Student: The target is the bacterial Bll1572 protein, possibly just one domain of it: MITREELYELVWSAPMIKVAEKFDVSGSYLARVCTALRVPRPERGYWAKLAVGKAPKRPALPEPQPGDPIVWSRTDEL

The starting minibinder is: DEEDEEDEAYDEFVWQLTQFLKRALAKGGSKKKALEYFLEVIKEAPSLADEEDLELLVEIAEKYLSELN

Predicted complex (target, then binder):
């Protein structure tokens, strides 16, 4: 089980495929989880730009709306 | 998606390169060994990268190699 805030920090700390390995899911599946939880994720090339100090400003994590999911578990339905 | 797979491949490639170079810096590694790794890795890059992507890979290498002995 992971919160929106934890997922946000993870996806901005490593590429989607590396984060997805931690949860034993595909990168595309984890991208769908981010969408369901309204967690923004880096675009292609972010990591290369970050390495040379050219990364764009990462988006803020939006506030959840009433009824929005705020946690995810691998057993949850999307 | 096919786009997501290509993006993942490029991002993983960048990640592996960057992590290797960061480790070399952290333990005072050899510039020669790091350059040899970069040259081996960059052979794969044209299949994964356009001109801008390749320029970023070169910038990464220049940044980290300049800090090695």
């Amino acid at each position: 089980m992971i919160t929106r805030e934890e997922l946000y920090e993870l996806v901005w700390s490593a590429p989607m495929i590396k984060v997805a390995e931690k949860f034993d899911v595909s990168g595309s599946y984890l991208a769908r989880v981010c969408t369901a939880l309204r967690v923004p994720r880096p675009e292609r090339g972010y990591w290369a730009k970050l390495a040379v100090g050219k990364a764009p400003k990462r988006p803020a994590l939006p506030e959840p709306q009433p009824g929005d999911p705020i946690v995810w578990s691998r057993t949850d339905e999307l | 998606d096919e786009e997501d797979e290509e993006d993942e491949a490029y991002d993983e490639f960048v990640w592996q390169l960057t992590q290797f170079l960061k480790r070399a810096l952290a333990k005072g590694g050899s510039k020669k060994k790091a350059l040899e790794y970069f040259l081996e890795v960059i052979k794969e890059a044209p299949s994964l990268a356009d001109e801008e992507d390749l320029e970023l890979l070169v910038e990464i290498a220049e940044k980290y190699l300049s800090e090695l002995n």

All structures and binding effects here are model predictions, so experiments might show something different.

The first trial is D7A+E12V. Binder D7 forms a salt bridge with target R44, while binder E12 touches target I17, pairs with K18 and lies near E21. Could you check whether this gives the target a stronger partner than the starting design?

Tutor: No, a weaker one is predicted, so the start remains the running best. No reliable pose emerges, and this trial alone cannot separate the two edits.

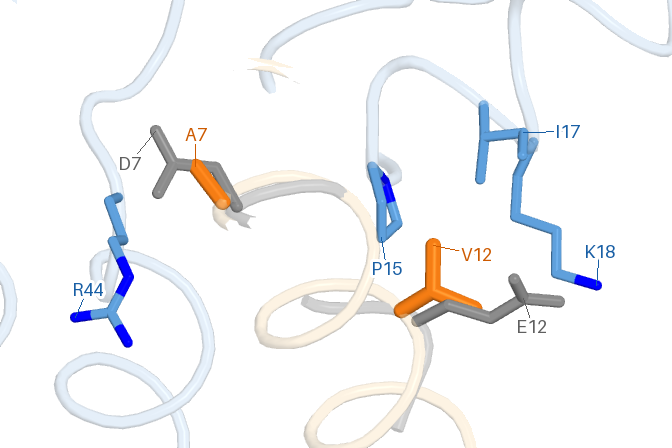
D7A+E12V near target P15, I17, K18 and R44, with old side chains gray, new ones orange and target residues blue. Throughout, dashed lines are the polar contacts of just the one model drawn; the text follows the consensus of the predictions, so the two can differ.

Student: Binder L48, in a loop, makes a backbone hydrogen bond to target R44. How does L48A alter recognition of the target?

Tutor: Predicted recognition is essentially unchanged, and the leucine stays. Alanine only grazes target R44, which suggests that the hydrogen bond contributes little.

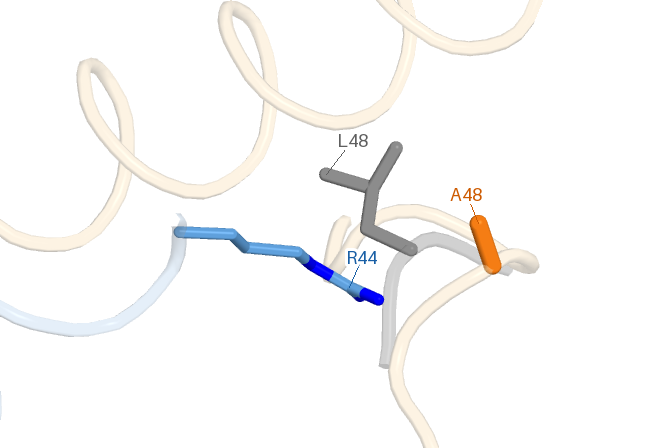
L48A beside target R44, with the old binder laid onto the new pose.

Student: Binder D11, in helix 1, hydrogen-bonds to the backbone of target G45 and rests against W47. Binder Y64, in helix 3, brushes target A51. Does binding rise after D11P+Y64M?

Tutor: No, predicted binding falls sharply, and both edits are dropped. The binder's placement becomes uncertain. Proline may distort the helix and cannot replace aspartate's hydrogen bond, though Y64M could also contribute.

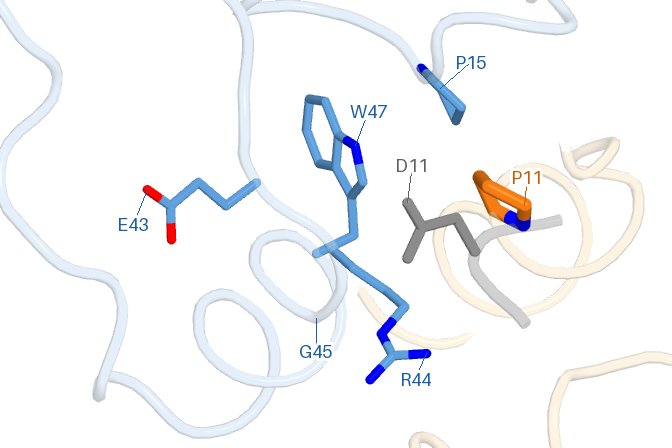
D11P with target P15, E43, R44, G45 and W47.

Student: Binder E59, in helix 3, lies against target V52 and forms a salt bridge with K54. Good or bad for binding: E59Y?

Tutor: Bad, by a large predicted margin, so glutamate stays. There is no trustworthy pose to explain why. Tyrosine removes the charge, but its bulky, rigid ring may also fit poorly here.

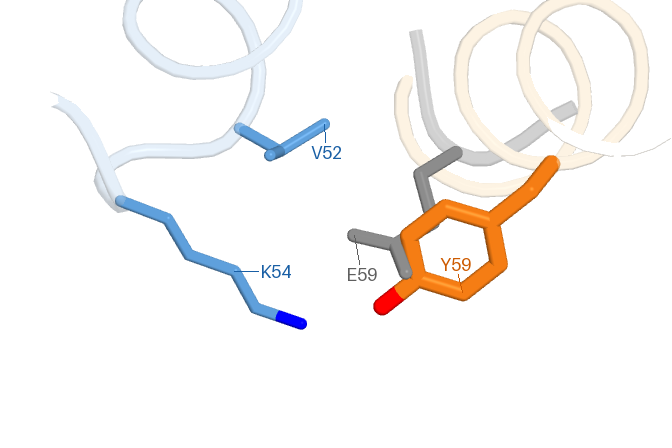
E59Y beside target V52 and K54.

Student: Could D7A alone, which removes the binder aspartate paired with target R44, weaken the interaction?

Tutor: Unlikely; it is predicted to strengthen it, and this becomes the running best. Alanine still nestles against target R44, while binder L56 loses contact with target K49. Alanine favors helices and spares the cost of stripping water from a charge, which may outweigh the salt bridge. This also points to E12V as the harmful edit in the first trial.

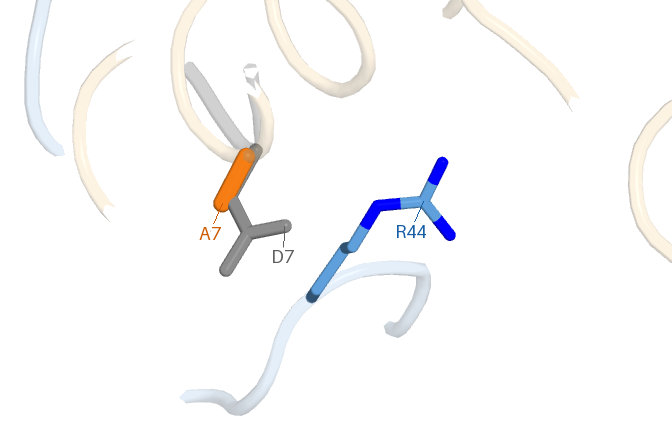
D7A beside target R44.

Student: In helix 3, binder D53 pairs with target R44, and binder E59 meets target V52 and K54. Does D53S+E59D give the target a stronger partner than the running best?

Tutor: No, a far weaker one in the predictions, so neither edit is kept. The complex has no dependable arrangement. Serine gives up a salt bridge and aspartate shortens the reach toward the target; either or both could be responsible.

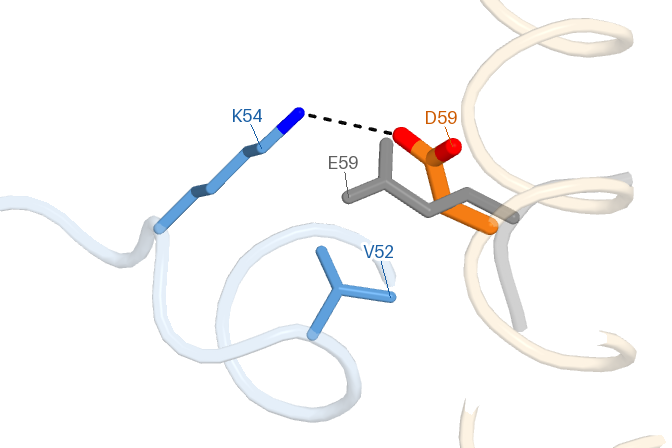
E59D beside target V52 and K54.

Student: Binder Y10, in helix 1, leans on the target loop at R44 and G45. How does Y10F alter recognition?

Tutor: Modelled recognition worsens greatly, and tyrosine stays. Only a hydroxyl is removed, yet the binder can no longer be placed reliably. The tyrosine shows no hydrogen bond to the target, so the contacts do not explain this loss.

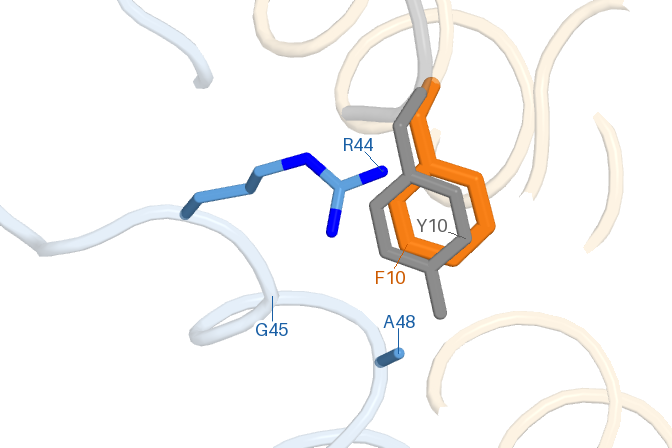
Y10F with target R44, G45 and A48.

Student: Binder E8, in helix 1, touches target G27 and hydrogen-bonds to the backbone of S28. Does binding rise after E8F?

Tutor: Yes, predicted binding rises, and E8F joins the running best. The ring spreads across target M16, I17, G27 and S28. Covering the nonpolar methionine and isoleucine probably repays the lost hydrogen bond. The gain comes even though binder W15 loses contact with target K18, and binder L48 loses its bond to target R44.

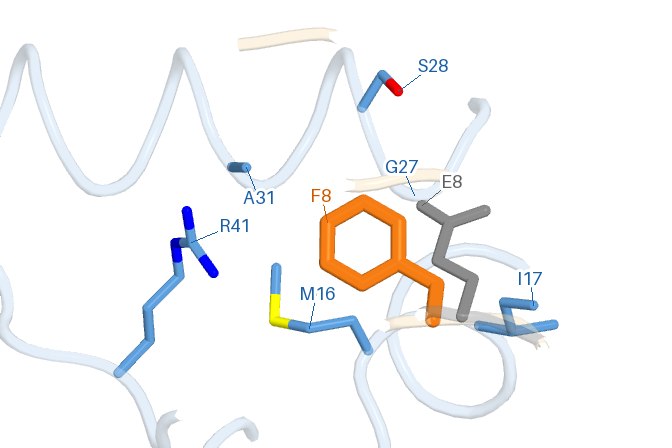
E8F with target M16, I17, G27, S28, A31 and R41.

Student: Binder E12 now rests on target I17, close to the like charge of target E21. Good or bad for binding: E12N?

Tutor: Neither good nor bad, as computed, so it is not adopted here. Asparagine keeps the contact with target I17, and binder W15 regains target K18. Removing the possible repulsion seems to bring little by itself.

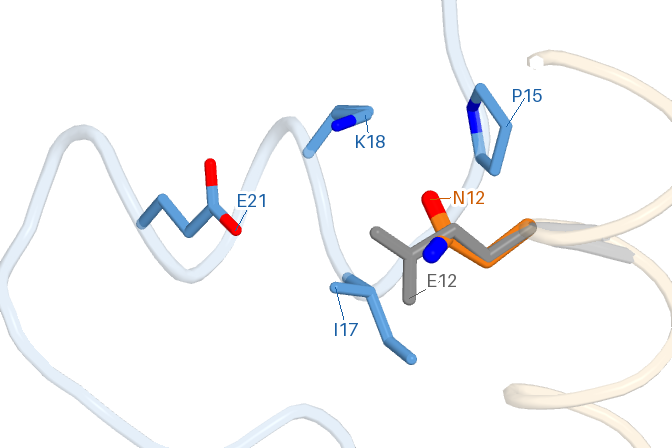
E12N with target P15, I17, K18 and E21.

Student: Binder D1, at the start of the chain, skims target S28, and binder E12 still sits by target I17 and E21. Could D1S+E12N weaken the interaction?

Tutor: Unlikely; the prediction is a stronger interaction, and both edits enter the running best. Serine makes no lasting target contact, asparagine stays on target I17, and binder W15 again reaches target K18. Since E12N alone is neutral, D1S appears to matter, alone or in combination. The contacts do not reveal how, though serine may help cap the start of helix 1.

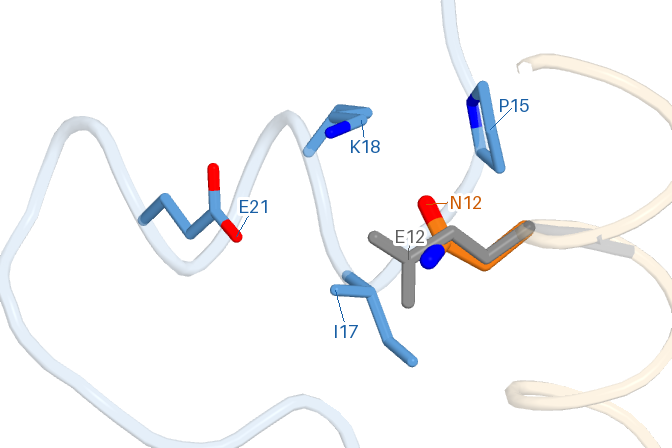
E12N, made together with D1S, near target P15, I17, K18 and E21.

Student: Binder D4, early in helix 1, hardly reaches target R41. Could you check whether D4E makes a stronger partner than the running best?

Tutor: No, an equivalent one is predicted, so aspartate stays. The longer glutamate forms a salt bridge with target R41, but binder E5 loses its hydrogen bond to target S28. These may cancel, or the new pair may be worth little in water.

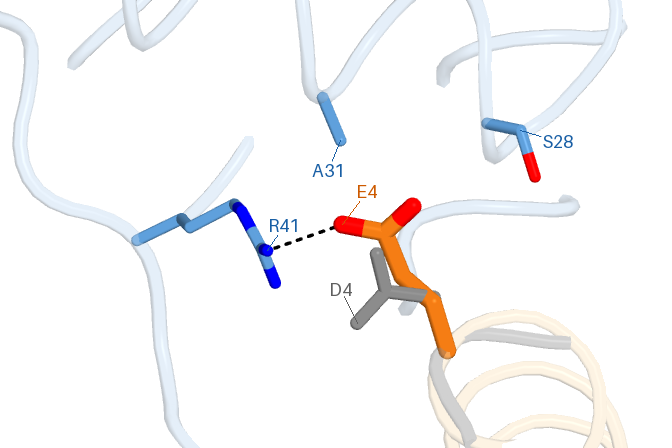
D4E with target S28, A31 and R41.

Student: Binder N12 touches target I17, and binder I60, in helix 3, fits against target A48, A51 and V52. How does N12F+I60M alter recognition?

Tutor: Recognition is predicted to worsen, and the pair is discarded. Phenylalanine reaches target I17 and K18, but methionine retains only target A51, and binder W15 loses target A14 and W47. Poorer nonpolar packing is a plausible cause, though neither edit can be singled out.

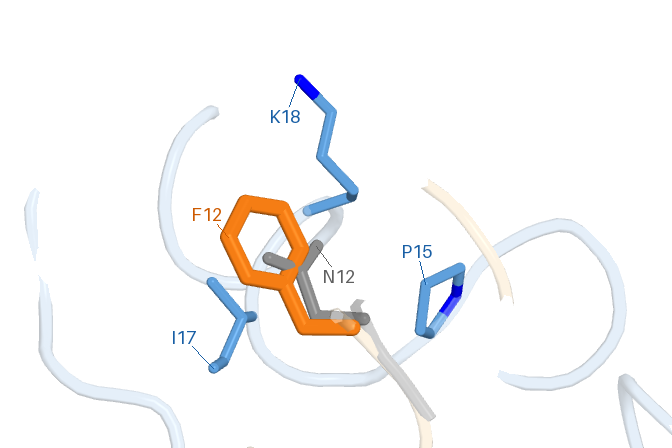
N12F with target P15, I17 and K18.

Student: Binder Y10 covers target R44 and G45, while binder V14, one helical turn along, meets target A48. Does binding rise after Y10L+V14F?

Tutor: No, computed binding falls, so the running best stands. Leucine scarcely reaches target R44, and phenylalanine stays on target A48. The salt bridge from binder E6 to target R44 disappears. Binder E5, T18 and D50 gain contacts with target S28, A51 and R44 respectively, but these apparently fail to make up for the disturbed fit.

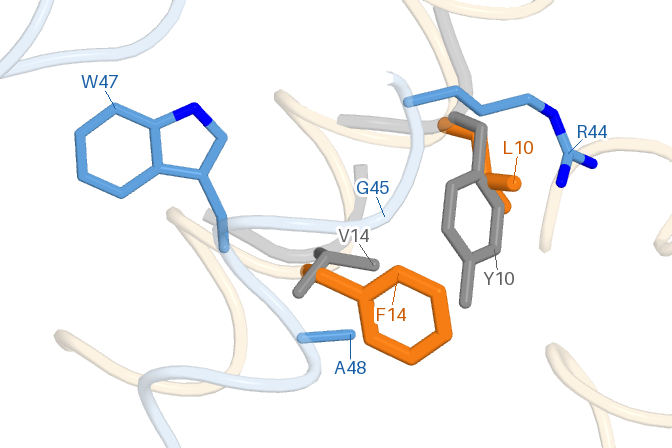
Y10L+V14F with target R44, G45, W47 and A48.

Student: Binder A9 just brushes target I17, and binder Y10 still lies on target R44 and G45. Good or bad for binding: A9T+Y10F?

Tutor: Neither, according to the prediction, and the edits are left out. Threonine remains marginal to target I17, while phenylalanine keeps target R44 but loses G45. Given the earlier large loss with Y10F, the hydroxyl's value seems to depend on context. Either A9T or the edits adopted since may cushion its removal.

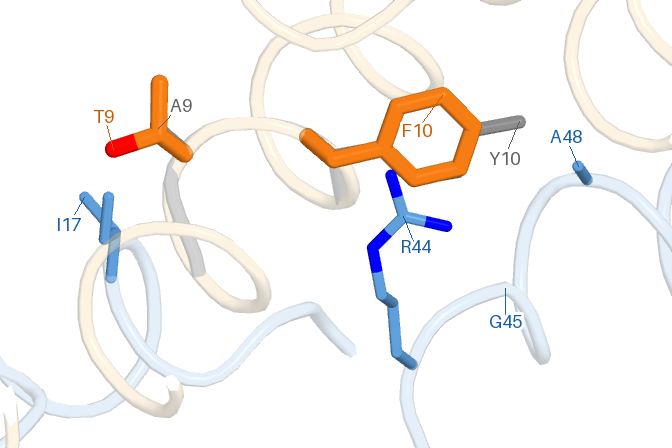
A9T+Y10F with target I17, R44, G45 and A48.

Student: In helix 1, binder E5 hydrogen-bonds to target S28, and binder E6 lies along target R44 in a salt bridge. Could E5D+E6P weaken the interaction?

Tutor: Yes, it is expected to weaken it, so both glutamates stay. Aspartate only grazes target S28, and proline has no steady target contact. Binder Y10 loses target G45, although binder L48 recovers its backbone bond to target R44. Lost polar contacts and a disturbed helix could both contribute.

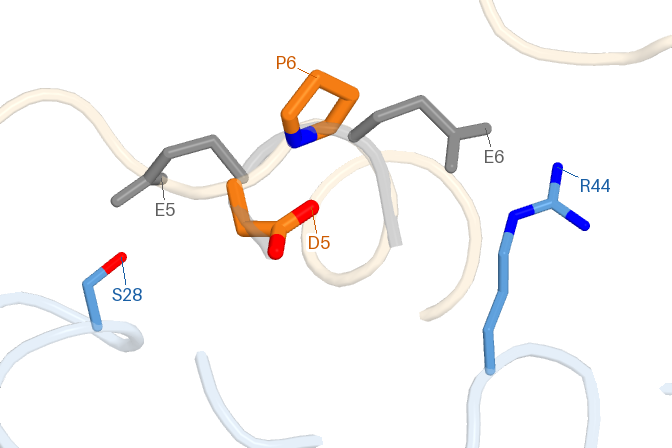
E5D+E6P with target S28 and R44.

Student: Binder E59 still rests on target V52 and pairs with K54. Does E59M give the target a stronger partner than the running best?

Tutor: No, an equivalent one as modelled, so glutamate remains. Methionine lies against both target V52 and K54 without a salt bridge. The charge therefore looks dispensable. A long, flexible side chain may matter more, which would fit the losses with tyrosine and with the pair containing the shorter aspartate.

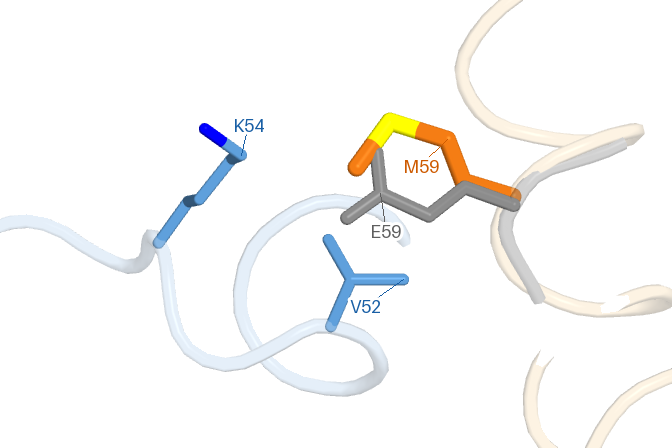
E59M beside target V52 and K54.

Student: Binder A9 lightly touches target I17, and binder I60 sits against target A48, A51 and V52. How does A9I+I60L alter recognition?

Tutor: Predicted recognition worsens greatly, and neither edit is kept. The new isoleucine settles against target I17, but leucine holds only target V52. Binder E6 loses its salt bridge to target R44, and binder Y10 and W15 lose target G45 and A14 respectively. Both replacements of binder I60 shrink its footprint, suggesting that its branched shape suits this target helix, though neither is tested alone.

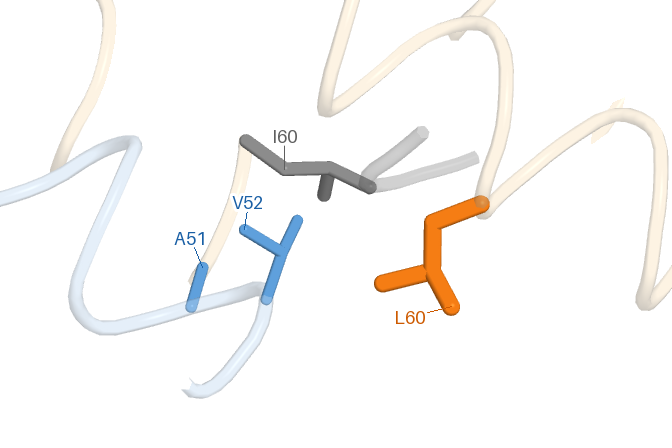
I60L beside target A51 and V52, with the old binder laid onto the new pose.

Student: Which design is best overall?

Tutor: It carries D1S+D7A+E8F+E12N: SEEDEEAFAYDNFVWQLTQFLKRALAKGGSKKKALEYFLEVIKEAPSLADEEDLELLVEIAEKYLSELN

It is predicted to bind far better than the start, with a confidently modelled interface.

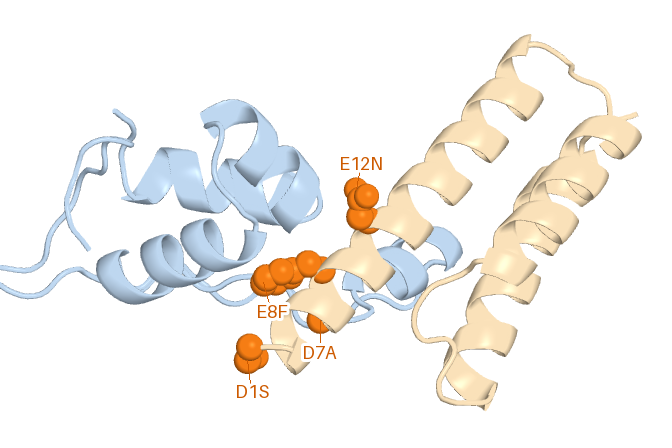
The whole final complex, with the target pale blue, the binder pale orange and side chains that differ from the start as orange spheres.

Student: What does this target want from a binder?

Tutor: The predictions favor close nonpolar packing from helices 1 and 3. On helix 1, that means an aromatic ring at binder position 8 over target M16 and I17, and a small alanine at 7 against target R44. Binder Y10, D11, V14 and W15 line the same face, with W15 spanning target A14, P15, K18 and W47. Tyrosine is the safer choice at 10, and asparagine at 12 is favored together with serine at 1.

On helix 3, they favor isoleucine at binder position 60 against target A48, A51 and V52, and a long, flexible side chain at 59. Binder E6 and D53 supply negative charges around target R44, although their individual worth is untested.

They disfavor valine at binder position 12, tyrosine at 59 and, judging from paired edits, proline within helix 1. A salt bridge alone is no guarantee of better predicted binding; how the side chain fits seems to count for more.